# A nanobody interface with the streptococcal histidine kinase ComD

The starting design is a nanobody that lies across a set of strands and their adjoining loops on ComD, the histidine kinase of the Streptococcus competence regulon. All structures and binding effects described here are computed predictions rather than measurements.

Target sequence, possibly a single domain: MDQLTNPILASFLSNRIVGTRSAHIDITINISPKFGEVPLSDLDLYQLLQTSDKAVLKHLRPDTKIHSSYLQMDHSQLFVVELPVLTDSVSKDKELNDLVKTLPNVDYRVGFHEGYLIQIIEVFEPGY

Starting design: EVQLVESGGGLVQAGGSLRLSCVASGITFSDYGMAWYRQPPGNERDWVATILGDYTYYADSVKGRFTVSRDNAKNTLYLQMNSLEPEDTATYYCWDGYSDIWGQGTLVTVSS

Here is the predicted structure of the unmutated complex.
């Protein structure tokens, strides 16, 4: 938030906070230092983040806490979502996976570790 | 309240090794993403390594020489630094991505 300069991303986060409070969803959001420009069009970025949220909502239970982090790597940014889940059998969301397949500089991973689903979207700089 | 304390820094000759530790206290250490950053003298804080569950990520400048790991039972994040170079001289900080809290830092000085 303090370090975030992309106005589309800032607007998305603001709307997300308001929407989750209205739905009684508890979410925390942290952004790493020097989080830079995301090399996606504004439309692709918004669609990617919105579809990412839809993918995790199917795992929500009442009073679930969701943690999001936006992390700057040397040649990419990570959009990470972590939330508790009742099963250790987690798989990629079909809609999100299909969207990511249309974006040549985007990778999508999902994992399970110690009771948490970990969803990672990585957006690479061109040429990486 | 999460508090992070780094340790293990010191003076080492080029080519040497150090292992840094970052101990989390105040809550039970969970599987949230954590990272190491470093601030070289007179420079900005730079990203070094990140661990997210079983996934690890490294800056190009340290890839192959540094290894990030964690032991959740001990609430501890580690950075194994091998083949140290004078350019690795910096104050090293751990960062807890969940609480957005920084440790106080541990100084690493690599002499040529």
């Amino acid at each position: 938030m303090d370090q975030l300069t992309n106005p589309i991303l800032a607007s998305f986060l603001s709307n997300r906070i308001v929407g989750t409070r209205s739905a009684h969803i508890d979410i925390t959001i942290n952004i790493s230092p020097k989080f830079g420009e995301v090399p996606l069009s504004d439309l692709d970025l918004y669609q990617l983040l919105q579809t990412s949220d839809k993918a995790v909502l199917k795992h929500l239970r009442p009073d679930t806490k969701i943690h999001s982090s936006y992390l700057q790597m040397d040649h990419s940014q990570l959009f990470v979502v972590e939330l508790p889940v009742l099963t250790d059998s987690v798989s990629k969301d079909k809609e999100l996976n299909d969207l990511v397949k249309t974006l040549p500089n985007v990778d999508y991973r999902v994992g399970f570790h110690e009771g948490y689903l970990i969803q990672i979207i990585e957006v690479f700089e061109p040429g990486y | 309240e999460v508090q992070l304390v780094e340790s293990g820094g010191g003076l080492v000759q080029a080519g040497g090794s150090l292992r840094l530790s970052c101990v989390a206290s105040g809550i039970t250490f969970s599987d949230y993403g954590m990272a190491w950053y470093r601030q070289p003298p007179g420079n900005e804080r730079d990203w070094v390594a990140t661990i997210l569950g079983d996934y690890t990520y490294y800056a190009d400048s340290v890839k192959g020489r540094f290894t990030v790991s964690r032991d959740n039972a001990k609430n501890t994040l580690y950075l194994q630094m091998n083949s140290l170079e004078p350019e690795d001289t910096a104050t090293y900080y751990c960062w807890d991505g969940y609480s957005d809290i920084w440790g106080q830092g541990t100084l690493v000085t690599v002499s040529s």

Numbering is sequential along each chain rather than following an antibody scheme. Residues belong to the binder unless assigned to the target.

All three binding loops (CDRs) take part. In CDR1, Tyr32 rests against target His67 and Tyr116. In CDR2, Leu52, Tyr55 and Tyr57 cover a hydrophobic patch formed by target Leu71, Met73, Leu78 and Ile120. CDR3 places Trp95 against target Ser32 and Leu71, while Gly97 and Tyr98 make backbone hydrogen bonds to target Asn30. The framework meets two target loops, around Pro33 and Asp74.

## The CDRs over the target strands

The candidate Tyr32→Phe + Asp100→Leu ranks lower than the starting design, which remains the parent sequence, the running best on which edits are made. Without the hydroxyl, Phe32 keeps target His67 but loses target Tyr116. Leu100 lies against target Asn30 as the aspartate did. Either loss of polarity could be responsible.

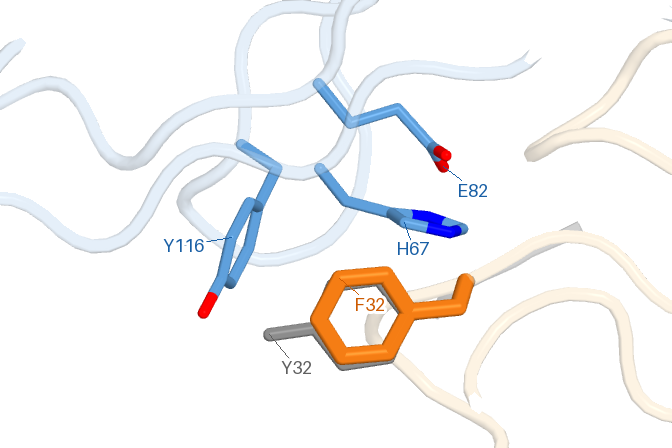
Tyr32→Phe near target His67, Glu82 and Tyr116, with the old side chain gray, the new one orange and target residues blue. Only one of the repeated predictions is pictured each time, with dashes for its possible hydrogen bonds; the text goes by what most predictions agree on, which may be fewer bonds.

Tyr32→Phe + Gly53→Lys + Asp54→Ser + Tyr57→Asp is predicted to be strongly deleterious. The binder shifts, with Lys53 occupying target His67 and Tyr116 and Phe32 moving to target Thr28. Asp57 loses the tyrosine's contact with target Leu78 and its hydrogen bond to target Arg109. A short, charged side chain probably suits this hydrophobic patch poorly.

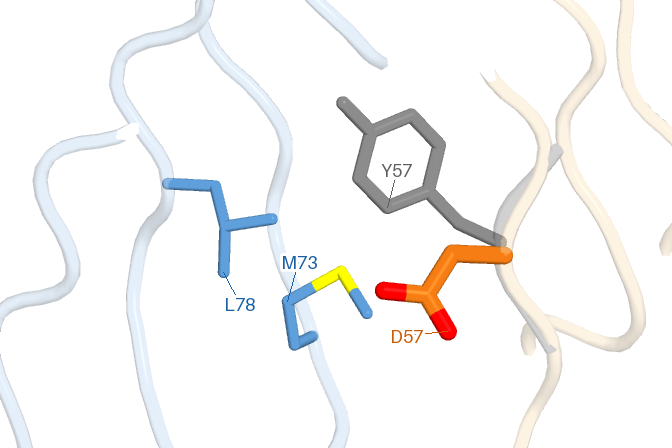
Tyr57→Asp near target Met73 and Leu78, with the old binder laid onto the new pose.

Gly33→Ser + Asp54→Arg is superior by the score and becomes the parent sequence. Gly33 only grazed target Glu82, whereas Ser33 also approaches target Ser69 and Leu71. Arg54, like the aspartate, merely brushes target His113. These faint contacts do not explain the gain.

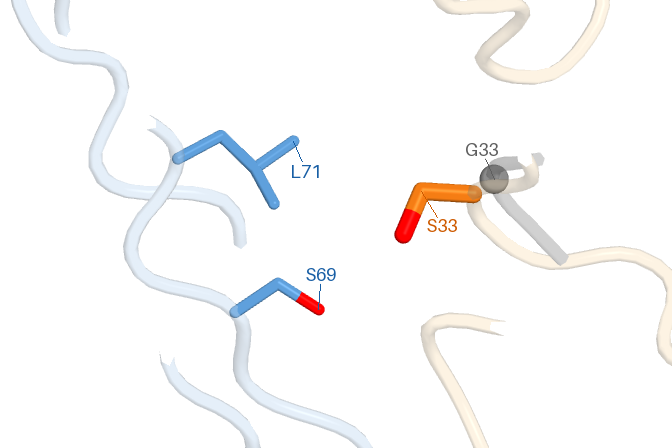
Gly33→Ser beside target Ser69 and Leu71.

## CDR3 and the edge around target Asn30

With Gly97→Tyr + Asp100→Ser, the design ranks lower. Tyr97 keeps the backbone hydrogen bond to target Asn30 and adds packing against target Ser32 and Leu71, while Ser100 also bonds to that asparagine. However, Tyr32 leaves target Glu82 and Tyr116, and Asp46 loses its salt bridge to target Lys34. These losses may outweigh the additions.

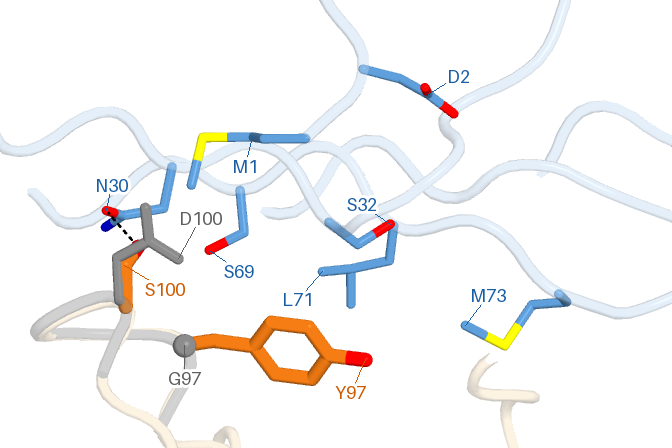
Gly97→Tyr + Asp100→Ser near target Asn30, Ser32 and Leu71.

Arg54→Leu + Asp100→Met is inferior by the score. Both positions move from glancing contact to closer packing, Leu54 on target His113 and Met100 on target Asn30. Each edit also removes a charge beside a polar partner, which may cost more than the packing returns.

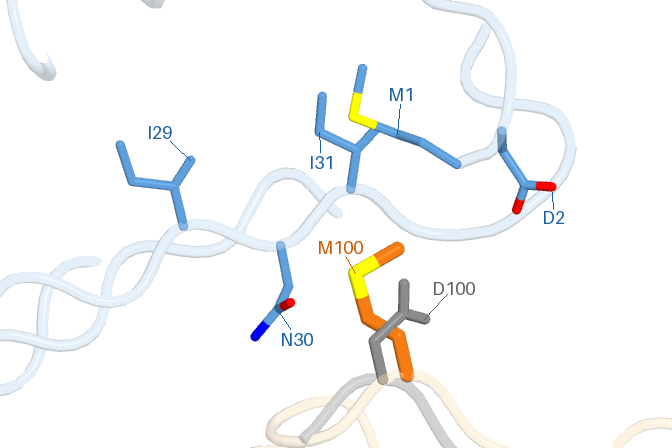
Asp100→Met near target Ile29, Asn30 and Ile31.

The pair Tyr32→Trp + Tyr98→Ser is predicted to be neutral, so the parent sequence stays. Trp32 covers the same target residues as the tyrosine: His67, Glu82 and Tyr116. Ser98 gives up target His67 but retains the backbone hydrogen bond to target Asn30, which needs no ring. The edits may each matter little, or may offset one another.

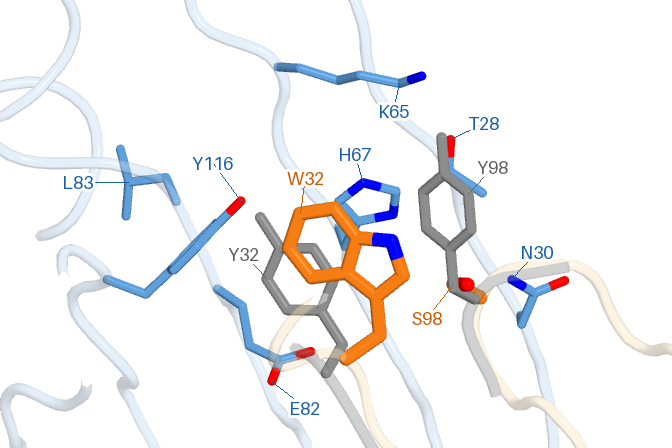
Tyr32→Trp + Tyr98→Ser among target Asn30, His67, Glu82 and Tyr116.

## The central strands and their margins

Ser33→Arg + Gly53→Arg ranks far lower, and no reliable placement of the binder emerges. In the parent sequence, these small residues sit just within reach of the target, Ser33 near target Leu71 and Gly53 near target Ile118. Two long, charged side chains probably cannot be accommodated there.

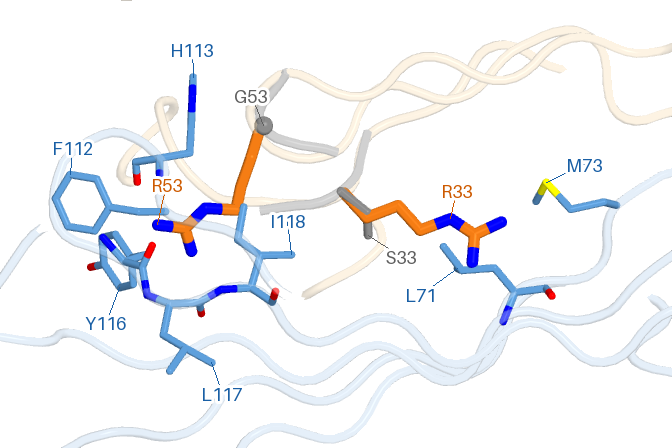
Ser33→Arg + Gly53→Arg laid onto the earlier pose, near target Leu71, His113 and Ile118.

For Tyr32→His + Tyr57→Phe, the predicted effect is deleterious. His32 loses target His67 and only skims target Glu82 and Tyr116. Phe57 preserves packing against target Met73 and Leu78 and adds target Arg109. The visible loss is at position 32, although neither edit is tested alone.

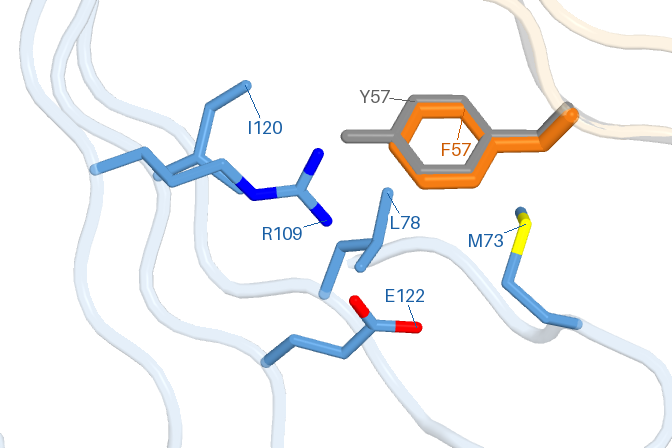
Tyr57→Phe beside target Met73, Leu78 and Arg109.

Tyr98→Phe + Asp100→Phe is markedly inferior by the score. Phe98 retains the tyrosine's contacts with target Asn30 and His67, and Phe100 scarcely reaches target Asn30 and Ile31. The contacts do not account for so large a fall, though trading a charge for a poorly buried ring may contribute.

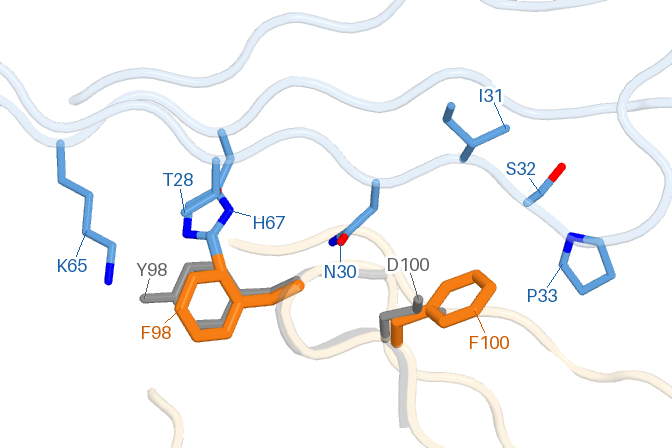
Tyr98→Phe + Asp100→Phe near target Asn30, Ile31 and His67.

## CDR2 and the hydrophobic patch

The candidate Tyr32→Asn + Leu52→Trp + Arg54→Lys + Tyr57→Ser ranks far lower, with an uncertain binding mode. In the parent sequence, Leu52 fits against target Leu71 and Val80, and Tyr57 covers target Met73 and Leu78. Enlarging the first while shrinking the second plausibly spoils this fit, and the ring at position 32 is removed too.

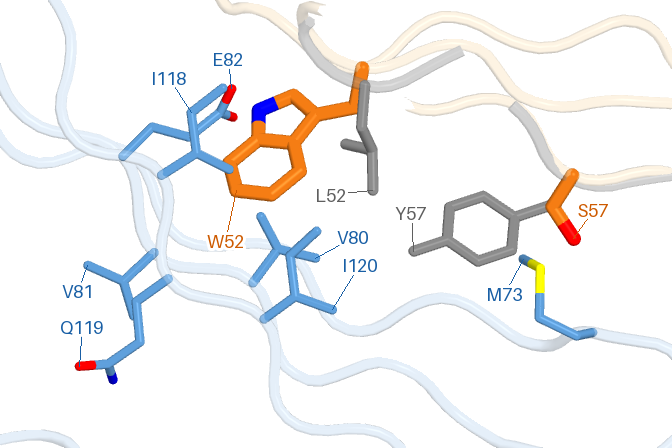
Leu52→Trp + Tyr57→Ser laid onto the earlier pose, near target Met73, Val80 and Ile120.

Gly53→Met + Tyr57→Phe is predicted to be highly deleterious. Met53 reaches target His67 and Glu82, which Tyr32 abandons as the binder shifts, and Phe57 spreads onto target Leu71 and Ile120. Phe57 appeared earlier without such a shift, whereas Lys53 accompanied a similar one, suggesting that a long side chain at position 53 displaces the binder.

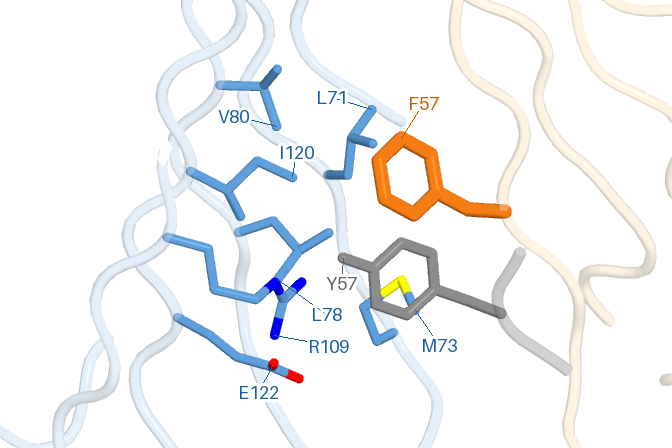
Tyr57→Phe among target Leu71, Met73, Leu78 and Ile120.

By the score, Leu52→His + Tyr98→Pro is far inferior. The complex cannot be modelled with confidence. Histidine brings a polar ring to the site where leucine met target Leu71 and Val80. Proline restricts the backbone and lacks an amide hydrogen, so it may disturb the bonding to target Asn30.

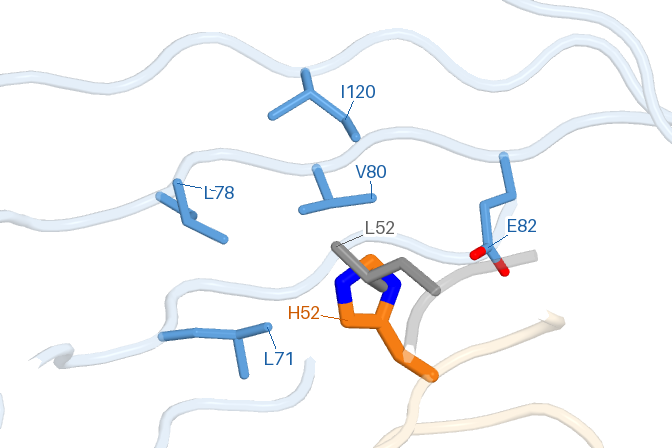
Leu52→His near target Leu71, Val80 and Ile120.

## The aromatic contacts and CDR1

Phe29→Ile + Thr56→Ile + Tyr98→Trp + Ser99→Asp is predicted to be beneficial, and all four edits enter the parent sequence. Trp98 keeps target Asn30 and His67, extends to target Glu82 and Tyr116, and hydrogen-bonds to the glutamate, taking over the surface that Tyr32 now vacates. Ser33 gains a hydrogen bond to target Glu82, and Ser30 a backbone bond to target His113. Ile29 and Ile56 make no persistent target contact and Asp99 very little, so Trp98 is the likeliest contributor, although it is not isolated.

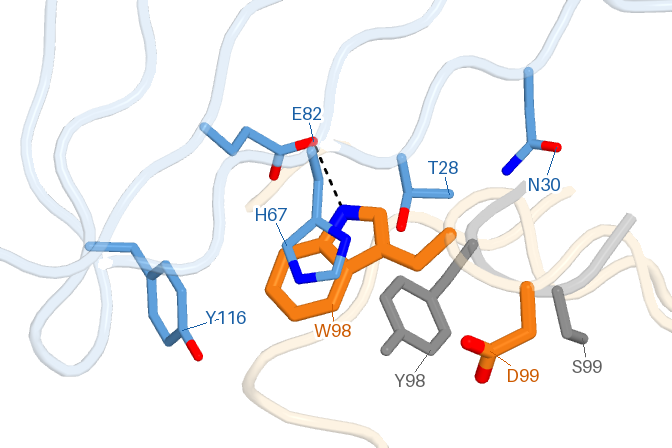
Tyr98→Trp + Ser99→Asp near target Asn30, His67, Glu82 and Tyr116.

With Tyr55→Ser + Trp95→Thr, the design ranks much lower and has no dependable pose. Tyr55 had covered target Ile120, and Trp95 target Ser32 and Leu71. Small polar replacements probably leave both surfaces uncovered.

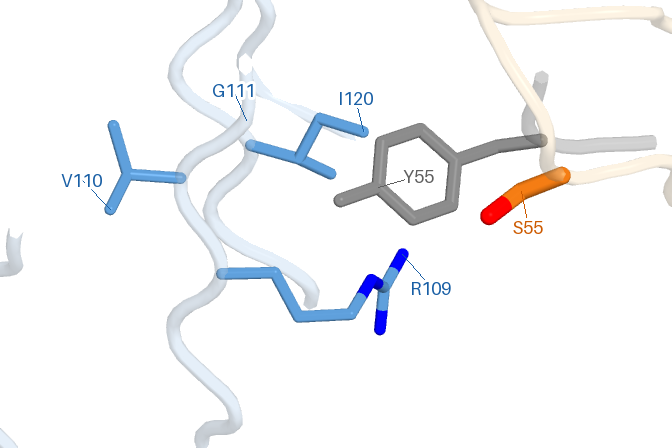
Tyr55→Ser near target Arg109, Gly111 and Ile120.

Asp31→Leu + Trp98→Tyr is inferior by the score. Leu31 removes a like-charge pairing with target Glu114 and packs against that residue, while Tyr98 still bonds to target Glu82. Yet both positions lose target Tyr116, and Ser33 loses its hydrogen bond. Coverage of the target tyrosine may therefore matter.

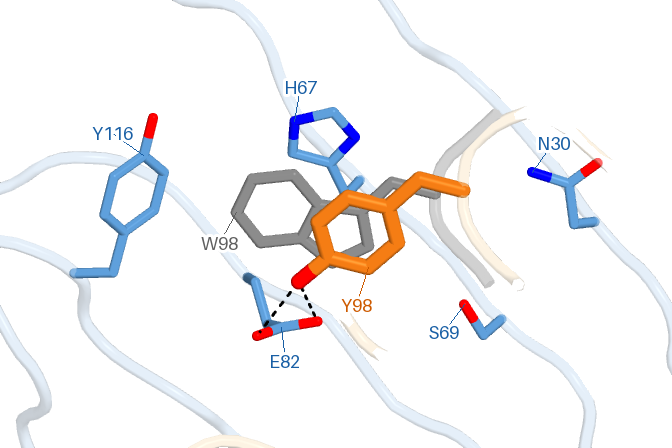
Trp98→Tyr beside target His67, Glu82 and Tyr116.

Asp31→Glu + Tyr32→His ranks higher and is carried forward. Glu31 stays against target Tyr116 without the aspartate's close approach to target Glu114, so its extra methylene may relieve repulsion. Neither residue at position 32 holds a lasting contact. His32 appeared earlier in a lower-ranking candidate, but may be tolerated now that Trp98 covers the former site of Tyr32.

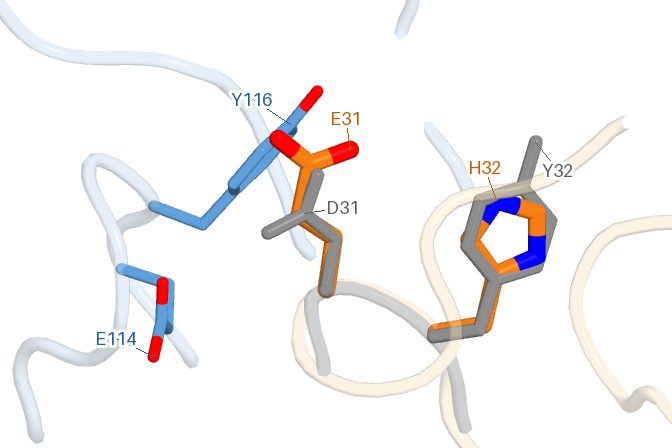
Asp31→Glu + Tyr32→His near target Glu114 and Tyr116.

## Tyr57 and target Arg109

The prediction for Leu52→Tyr + Tyr57→Phe is strongly deleterious, and the binder's position is unresolved. Leu52 had nestled among target Leu71, Val80 and Ile120, while Tyr57 hydrogen-bonded to target Arg109. Because other candidates with Phe57 retain a pose, crowding by Tyr52 is the more probable cause.

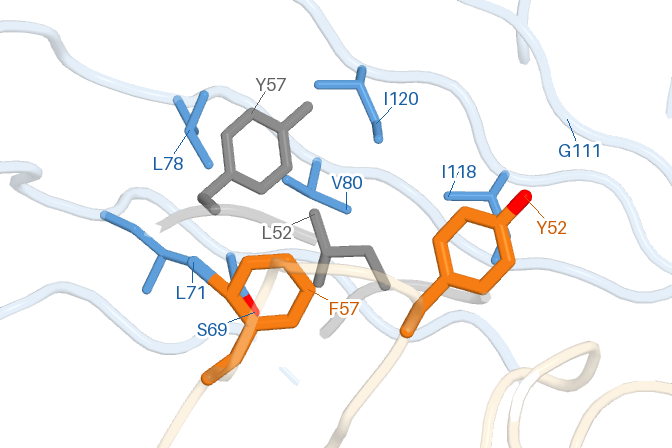
Leu52→Tyr + Tyr57→Phe near target Leu71, Leu78, Val80 and Ile120.

Tyr57→Phe + Asp100→Glu ranks lower than the parent sequence. Phe57 keeps its hydrophobic contacts but has no hydroxyl to bond to target Arg109. Glu100 remains against target Asn30 and adds a hydrogen bond to the backbone of target Ile31. This apparently fails to compensate, as Ser33 also loses its bond to target Glu82 and Leu52 its contact with target Ile120.

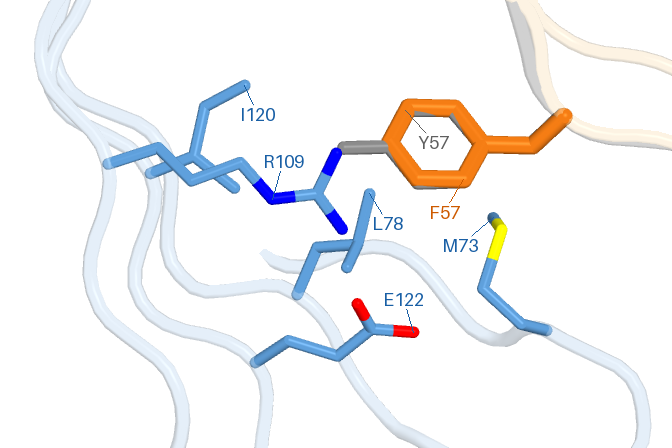
Tyr57→Phe against target Met73, Leu78 and Arg109.

## The interface as a whole

The best design carries Phe29→Ile + Asp31→Glu + Tyr32→His + Gly33→Ser + Asp54→Arg + Thr56→Ile + Tyr98→Trp + Ser99→Asp. It ranks far higher than the starting design, and its interface is predicted with confidence.

Final sequence: EVQLVESGGGLVQAGGSLRLSCVASGITISEHSMAWYRQPPGNERDWVATILGRYIYYADSVKGRFTVSRDNAKNTLYLQMNSLEPEDTATYYCWDGWDDIWGQGTLVTVSS

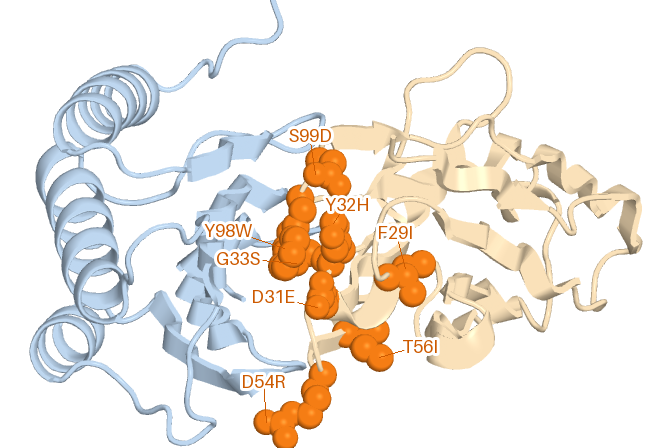
The final complex, with the target pale blue, the binder pale orange and side chains that differ from the start as orange spheres.

Because every candidate combines edits, preferences at single positions remain inferences. The predictions favor a hydrophobic center in which Leu52 fits among target Leu71, Val80 and Ile120, flanked by the rings of Tyr55, Tyr57 and Trp95. Beside it they favor a large aromatic, Trp98, across target His67, Glu82 and Tyr116, with the small, polar Ser33 bonding to target Glu82 and Glu31 resting on target Tyr116. The backbone at positions 97 and 98 holds target Asn30. The unedited framework completes the site: Tyr37 and Trp102 meet target Pro33, Glu44 and Asp46 pair with target Lys34, and Trp47 covers target Met73.

The predictions disfavor rings at position 52, long side chains in place of Gly53, and shrinking Tyr55 and Trp95 together. They also favor keeping Tyr57 and Asp100, since every candidate replacing either ranks lower, even when the new side chain adds contacts.